# Nanobody variants against a Bacteroidota CoA-binding protein

An arginine projected from a loop of the target, a CoA-binding domain-containing protein from Bacteroidota, and met CDR3 of the starting nanobody.

Target sequence: MKDTTLVMGASENVQRYSNMAIRKLLSHNHKVKAFGIRGGEVEGVTIEKLPVHCDIIDTVTLYLNPTNQKPYYDYILGLKPRRVIFNPGTENSELQNLLKENNISFEEACTLVLLSTNQY

Starting nanobody: EVQLVESGGGVVQPGGSLRLSCAASGFTLSIVVTYWYRQAAGIERELIASITRRGKATYVDSVKGRFTISRDNSENTMYLQMNSLRAEDTGLYYCAALILEPDYGFDVDLREYWGQGTLVTVSS

This is the structural model for those sequences.
């Protein structure tokens, strides 16, 4: 059973990297939860409009810029994921410091690259 | 204008080496993620290596240990050192950069820019 990934900043727009990430995660047999303020659905994954309670989340992958991350710091910390991935354009030293203080690992990486290189 | 120009391709024997270059203009390489892709005839292009803004390199298994991605920030140029070349490495090699577009929305909007490619042929 593959671990669950939460995609924050999810979109129905097939040209957005968050959409591509959901599709590639599913094709690699990962369970996917998705959050995005516009809502929607991607290949059977509902995009929740609000940050809802999730079961055990292994990885949070961010497609939100630092400004748009601020309202979700406590939510992300409360999920207690094994890691948080900062995709290009989302790098945020403030959140990274909070993650360090809470013993949550993180990395700056492109999720699509990690999947394509079998490093996810 | 964003431009990426590859060079250094050519014909080489199996087991040989080549060094590809990717010269960037219109943006600063060291603040973005950059990639090497290759495309063999009749196959979709595949990612083979990437380097992050902090210099972390990632490789697909088929090239790991043989290829090294690097960058010279003073020349705004990325490189791919290819050693122990095999026939299956034959293809058109592209560099690419993932550049953040102006953000008018909730999620990030990224655009991938490509070079024209440089041909590598590995033949006996």
């Amino acid at each position: 059973m593959k671990d669950t990934t939460l995609v924050m900043g999810a979109s129905e727009n097939v040209q957005r990297y968050s959409n591509m990430a959901i599709r590639k995660l599913l094709s690699h047999n990962h369970k996917v939860k998705a959050f995005g303020i516009r809502g929607g659905e991607v290949e059977g994954v509902t995009i929740e409009k609000l940050p809802v309670h999730c079961d055990i989340i292994d990885t949070v992958t961010l497609y939100l810029n630092p400004t748009n991350q601020k309202p979700y710091y406590d939510y992300i910390l409360g999920l207690k994921p094994r890691r948080v991935i900062f995709n290009p354009g989302t790098e945020n030293s403030e959140l990274q410091n909070l993650l360090k203080e809470n013993n949550i690992s993180f990395e700056e990486a492109c999720t699509l690259v990690l999947l394509s290189t079998n490093q996810y | 204008e964003v431009q990426l120009v590859e060079s250094g391709g050519g014909v080489v024997q199996p087991g040989g080496s080549l060094r590809l270059s990717c010269a960037a203009s219109g943006f600063t390489l060291s603040i973005v993620v950059t990639y090497w892709y290759r495309q063999a005839a009749g196959i979709e292009r595949e990612l083979i290596a990437s380097i992050t803004r902090r210099g972390k390199a990632t490789y697909v298994d088929s090239v790991k240990g043989r290829f090294t991605i690097s960058r010279d920030n003073s020349e705004n140029t990325m490189y791919l050192q290819m050693n122990s070349l095999r026939a299956e490495d034959t293809g058109l090699y592209y560099c690419a950069a993932l550049i953040l577009e102006p953000d008018y929305g909730f999620d990030v909007d990224l655009r991938e820019y490509w070079g024209q490619g440089t041909l590598v042929t590995v033949s006996s």

That arginine, R16, formed salt bridges with binder D107 and D109, while CDR2 reached target E108 and the helix carrying V113 and T117. Numbering is sequential along each chain and follows no antibody scheme. All structures and effects on binding were computed rather than measured.

## CDR3 and the helix-facing surface

The Y35M/F106I mutant was about as good a predicted binder as the start, which remained the working design. Binder M35 lost the tyrosine's contact with target V113. I106 still met target I37, L64 and N68, but no longer F35 or Y72. New hydrogen bonds elsewhere, to target N68 and Y17, may have compensated.

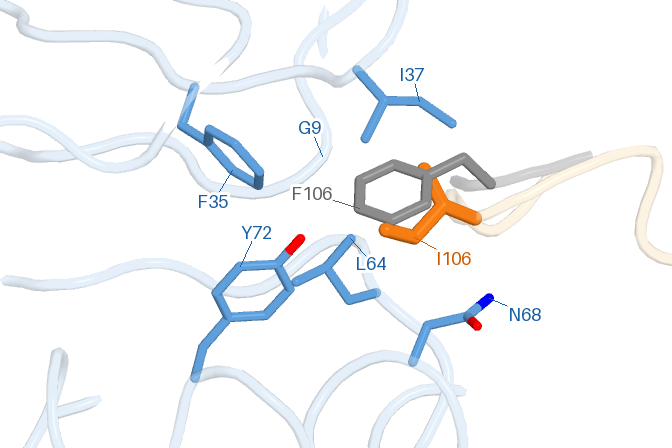
F106I is shown with target F35, I37, L64, N68 and Y72, with the old side chain gray, the new one orange and target residues blue. These views use one predicted model apiece and draw its polar contacts as dashes; the text counts only contacts that most of the models share.

D109N gave a far better predicted binder and became the working design. The asparagine stayed against target R16 without the salt bridge, while binder D107 gained hydrogen bonds to target R16 and S18, and F106 reached target G36. Removing one of two nearby negative charges may have let the loop settle around D107.

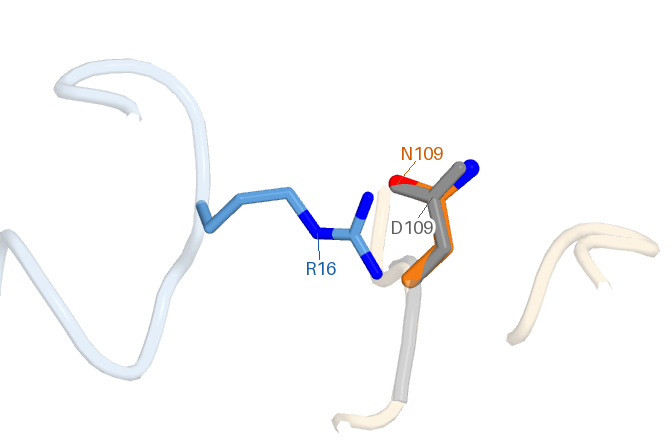
D109N is shown beside target R16.

Adding T58Y and G105D produced a much better predicted binder, and both edits were carried forward. Binder Y58 kept the threonine's contacts with target V113 and T117 and extended to L114 and Q119. D105 formed a salt bridge with target R38, whereas glycine had only grazed N68. Broader coverage of the helix, the added charge pair or both could explain the gain.

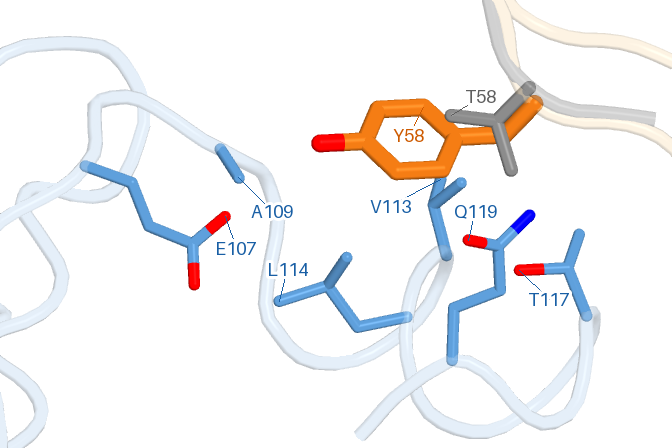
T58Y is shown with target V113, L114, T117 and Q119.

## CDR3 among the target loops

The F106Y/N109Y mutant was a far poorer predicted binder than the working design. Binder Y106 lost target G9, F35, G36 and Y72, suggesting that its hydroxyl fitted badly in this largely nonpolar pocket. Y109 lay against target R16 but lacked the asparagine's hydrogen bond. The effects could not be separated.

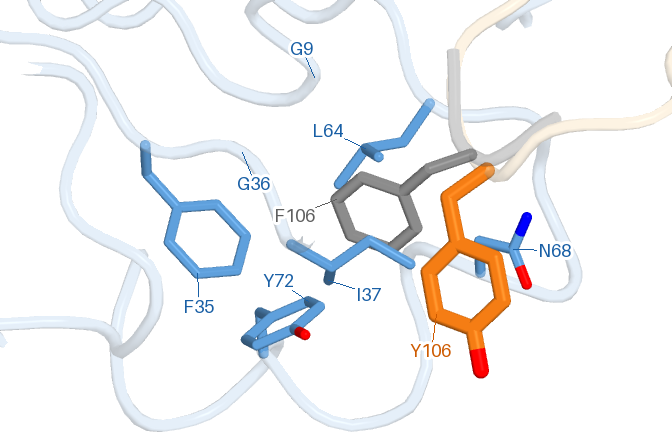
F106Y is shown among target G9, F35, G36, I37 and Y72.

V108P alone made a much poorer predicted binder. The valine's backbone had hydrogen-bonded to target R16 and to the backbone of Y63. Proline, which has no amide hydrogen and restricts the chain, made neither bond, although it still touched target Y63 and T90. Binder L100, D103 and F106 also lost contacts, consistent with a distorted loop.

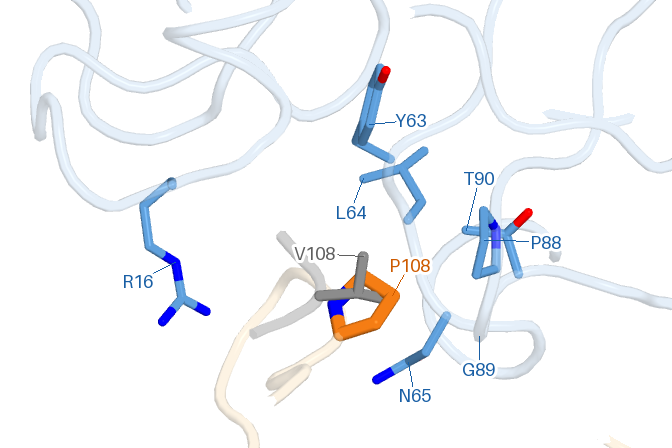
V108P is shown with target R16, Y63, L64 and T90.

With D103N and L110Q, the nanobody was a poorer predicted binder. Binder position 103 traded its salt bridge to target R16 for a hydrogen bond, though D105 gained a bridge to that arginine. Q110 stayed against target Y17 but replaced nonpolar contact with P88 by a hydrogen bond to its backbone. Either exchange may have been unfavorable.

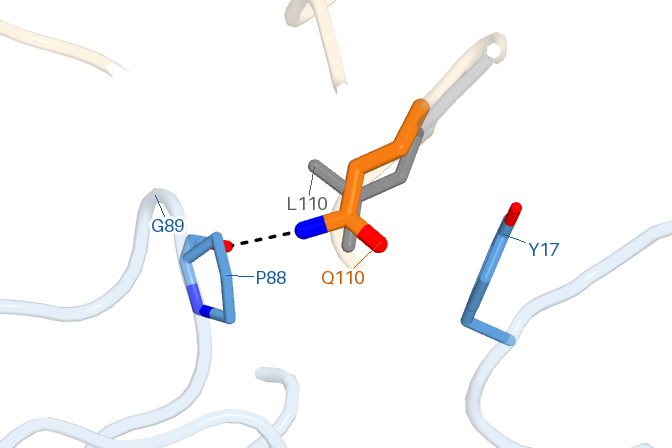
L110Q is shown with target Y17, P88 and G89.

Combining K56V with D107K yielded a far poorer predicted binder. Binder K56 had only a marginal contact with target E107 to lose. D107, however, had nestled against target G9 and Y63 and bonded to R16 and S18. Lysine gave up all of this and put a positive charge near target R38, making it the likelier cause.

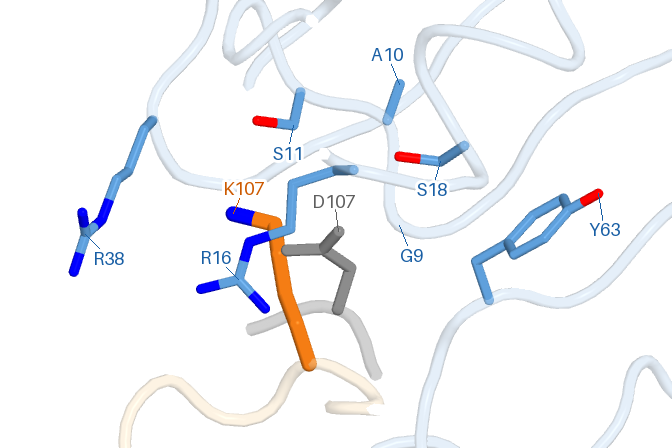
D107K is shown with target G9, R16, S18, R38 and Y63.

The V108D mutant was a much poorer predicted binder. Aspartate kept the backbone hydrogen bond to target R16 but lost Y63, N65 and T90, and the salt bridges from binder D103 and D105 disappeared. A carboxylate probably cost too much to bury where valine had fitted.

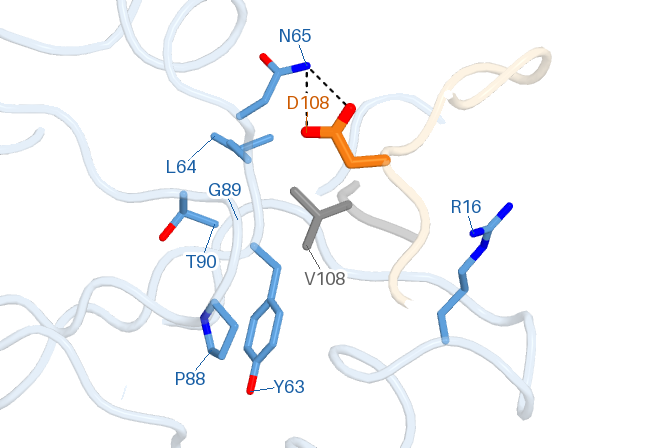
V108D is shown with target R16, Y63, N65 and T90.

## CDR1 and the CDR3 tip

V33L together with Y104D gave a better predicted binder, which became the working design. Binder L33 retained target P88 and also reached C110, although binder Y35 lost target V113. Neither residue at position 104 made a lasting contact. The longer aliphatic side chain may have filled space, or the added charge may have suited the nearby target arginines.

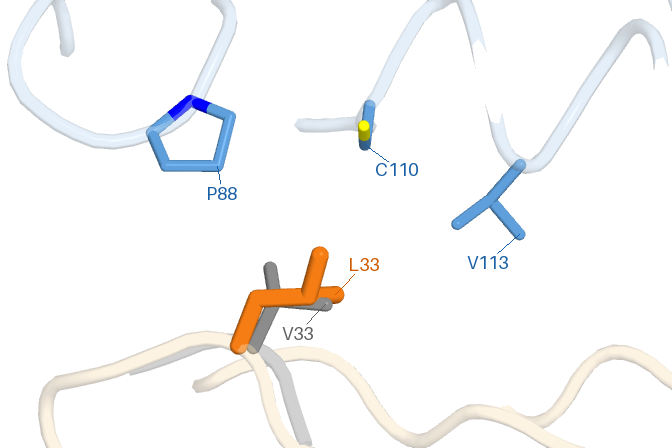
V33L is shown with target P88, C110 and V113.

D107W resulted in a far poorer predicted binder than this working design. Tryptophan lay against target G9, S11, R16 and R38 and hydrogen-bonded to the backbone of G9 and A10. These contacts apparently could not replace the aspartate's salt bridge to R16 and hydrogen bond to S18. Binder D105 also lost its bridge to target R38.

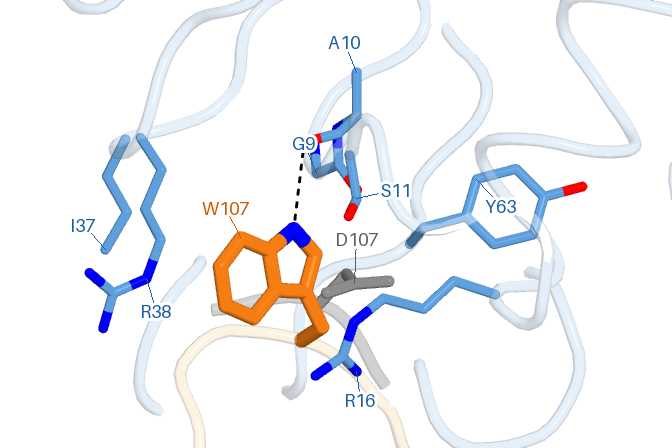
D107W is shown with target G9, A10, S11, R16 and R38.

## CDR2 and CDR3 across the site

The S50Y/R54K mutant was a much poorer predicted binder. Binder K54 preserved the salt bridge with target E108. Y50 added target T117 to the serine's contact with V113, but binder Y58 lost both residues and D61 lost its hydrogen bond to target N118. The new ring probably crowded Y58 away from them.

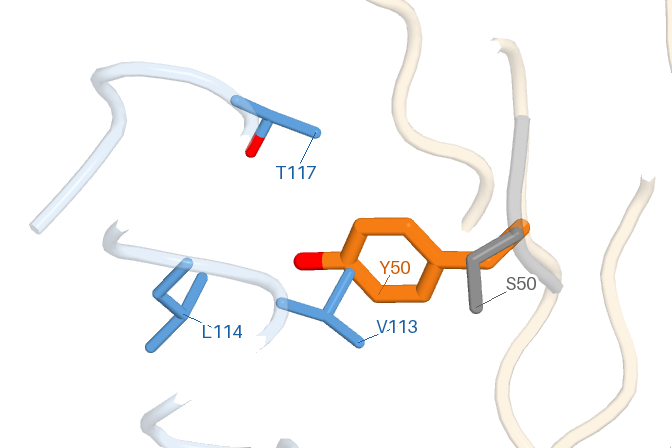
S50Y is shown with target V113, L114 and T117.

R54N with D105Q left a comparable predicted binder, and the working design was unchanged. Binder N54 only brushed target E108, where arginine had formed a salt bridge. Q105 replaced the aspartate's bridges with a contact to target R16 and a hydrogen bond to R38. These charge pairs seemed dispensable, at least when removed together.

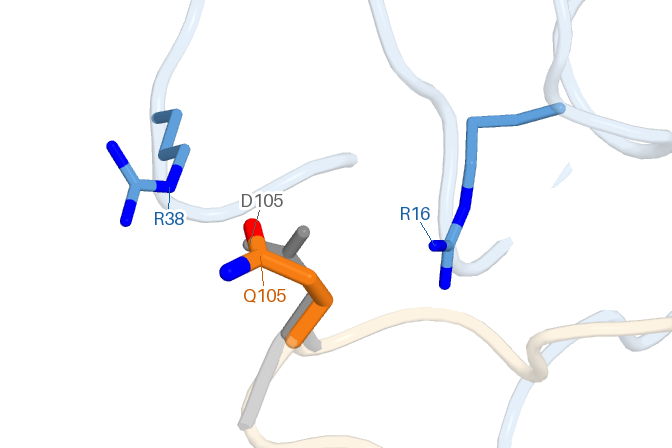
D105Q is shown with target R16 and R38.

F106W paired with L110H made a poorer predicted binder. Binder W106 kept every contact of the phenylalanine. H110, like Q110 earlier, exchanged nonpolar contact with target P88 for a hydrogen bond to its backbone, and binder N109 lost its bond to target R16. The parallel suggested a preference for leucine at 110, though a cost from tryptophan could not be excluded.

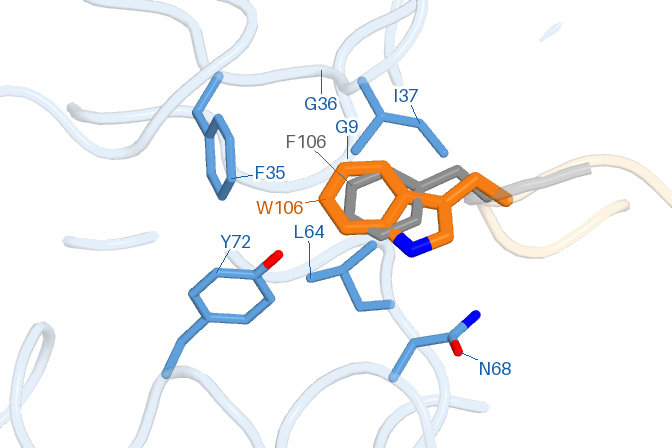
F106W is shown among target F35, I37, L64, N68 and Y72.

The R53I/F106M mutant was also a poorer predicted binder. Binder I53 lost the arginine's salt bridge to target E108 and scarcely reached E91. M106 retained much of the pocket but no longer rested against target G9 or N68, keeping only its backbone bond to the latter. Either loss could have contributed.

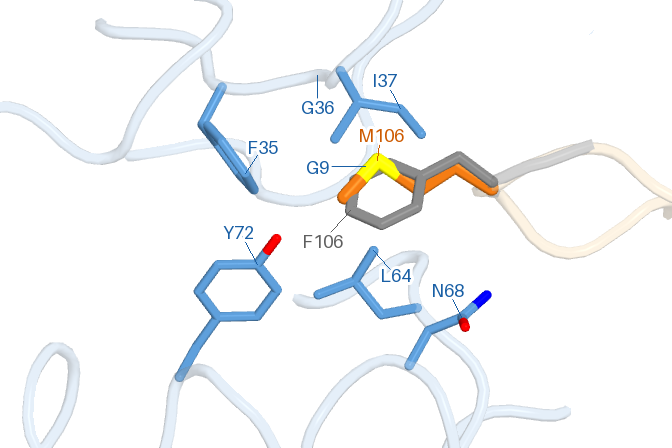
F106M is shown among target G9, F35, I37, N68 and Y72.

Introducing T52K and D107N gave a far poorer predicted binder. Binder K52 turned a glancing contact with target E108 into a hydrogen bond to its backbone. N107 still hydrogen-bonded to target R16 but lost the salt bridge and the contacts with S18 and Y63, while binder V108 lost its bond to R16. Because asparagine resembles aspartate in shape, this pointed to a need for the charge, although T52K was not tested alone.

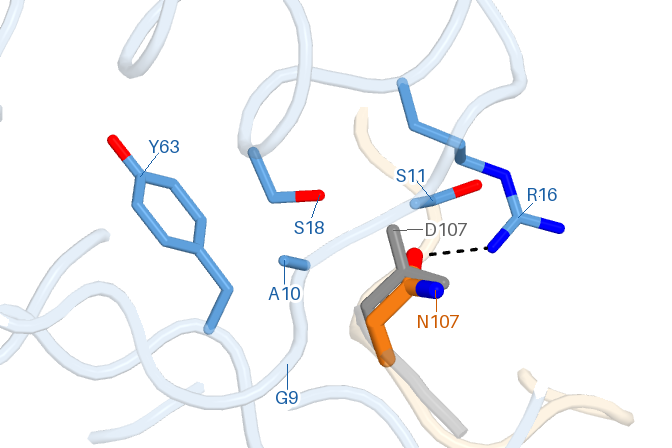
D107N is shown with target G9, R16, S18 and Y63.

The S50M/D105A mutant was a much poorer predicted binder. Binder A105 lost the salt bridges to target R16 and R38. M50 still touched target V113 but, as with Y50, binder Y58 lost V113 and T117 and D61 lost target N118. The recurrence implicated bulk at position 50, possibly compounded by the loss of polar contacts at 105.

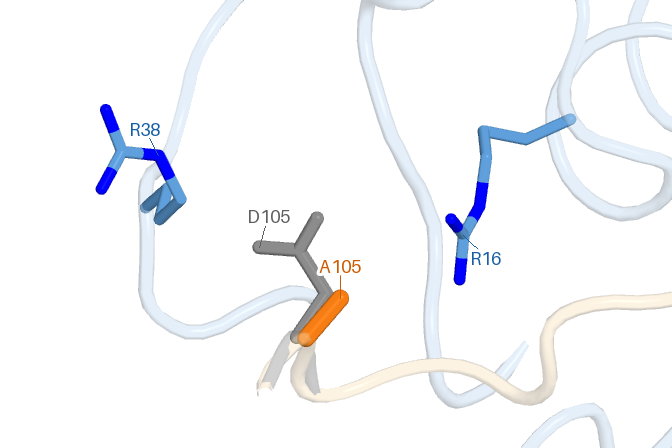
D105A is shown with target R16 and R38.

## The complete interface

The best design carried V33L, T58Y, Y104D, G105D and D109N. It was a far better predicted binder than the start, and its interface was modelled with confidence.

Final nanobody: EVQLVESGGGVVQPGGSLRLSCAASGFTLSIVLTYWYRQAAGIERELIASITRRGKAYYVDSVKGRFTISRDNSENTMYLQMNSLRAEDTGLYYCAALILEPDDDFDVNLREYWGQGTLVTVSS

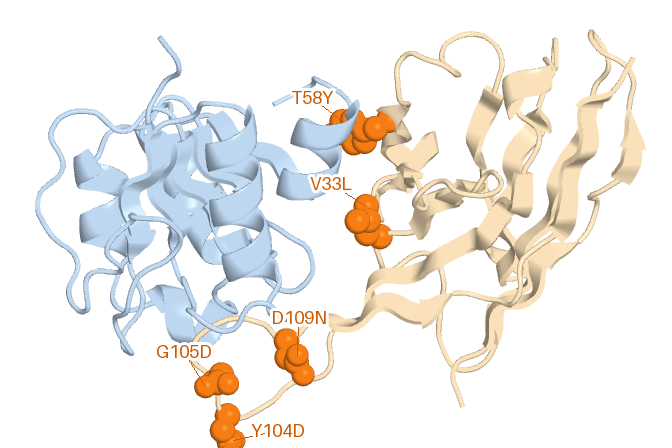
The final complex is shown with the target pale blue, the binder pale orange and side chains that differ from the start as orange spheres.

The predictions favored a binder whose CDR3 presented aspartate at 107 to target R16 and S18, valine at 108 with its backbone bonded to target Y63, and neutral asparagine rather than aspartate at 109. Evidence from paired edits was less direct. It supported phenylalanine at 106 in the pocket around target I37, leucines at 33 and 110 against target P88, and tyrosine at 58 along the target helix. It also supported arginine at 53 near target E108 and an acidic or polar residue at 105 near target R38.

The changes to avoid, by the same predictions, were replacement of binder D107, proline or aspartate at 108, polar side chains at 110, and bulky ones in place of the small serine at 50.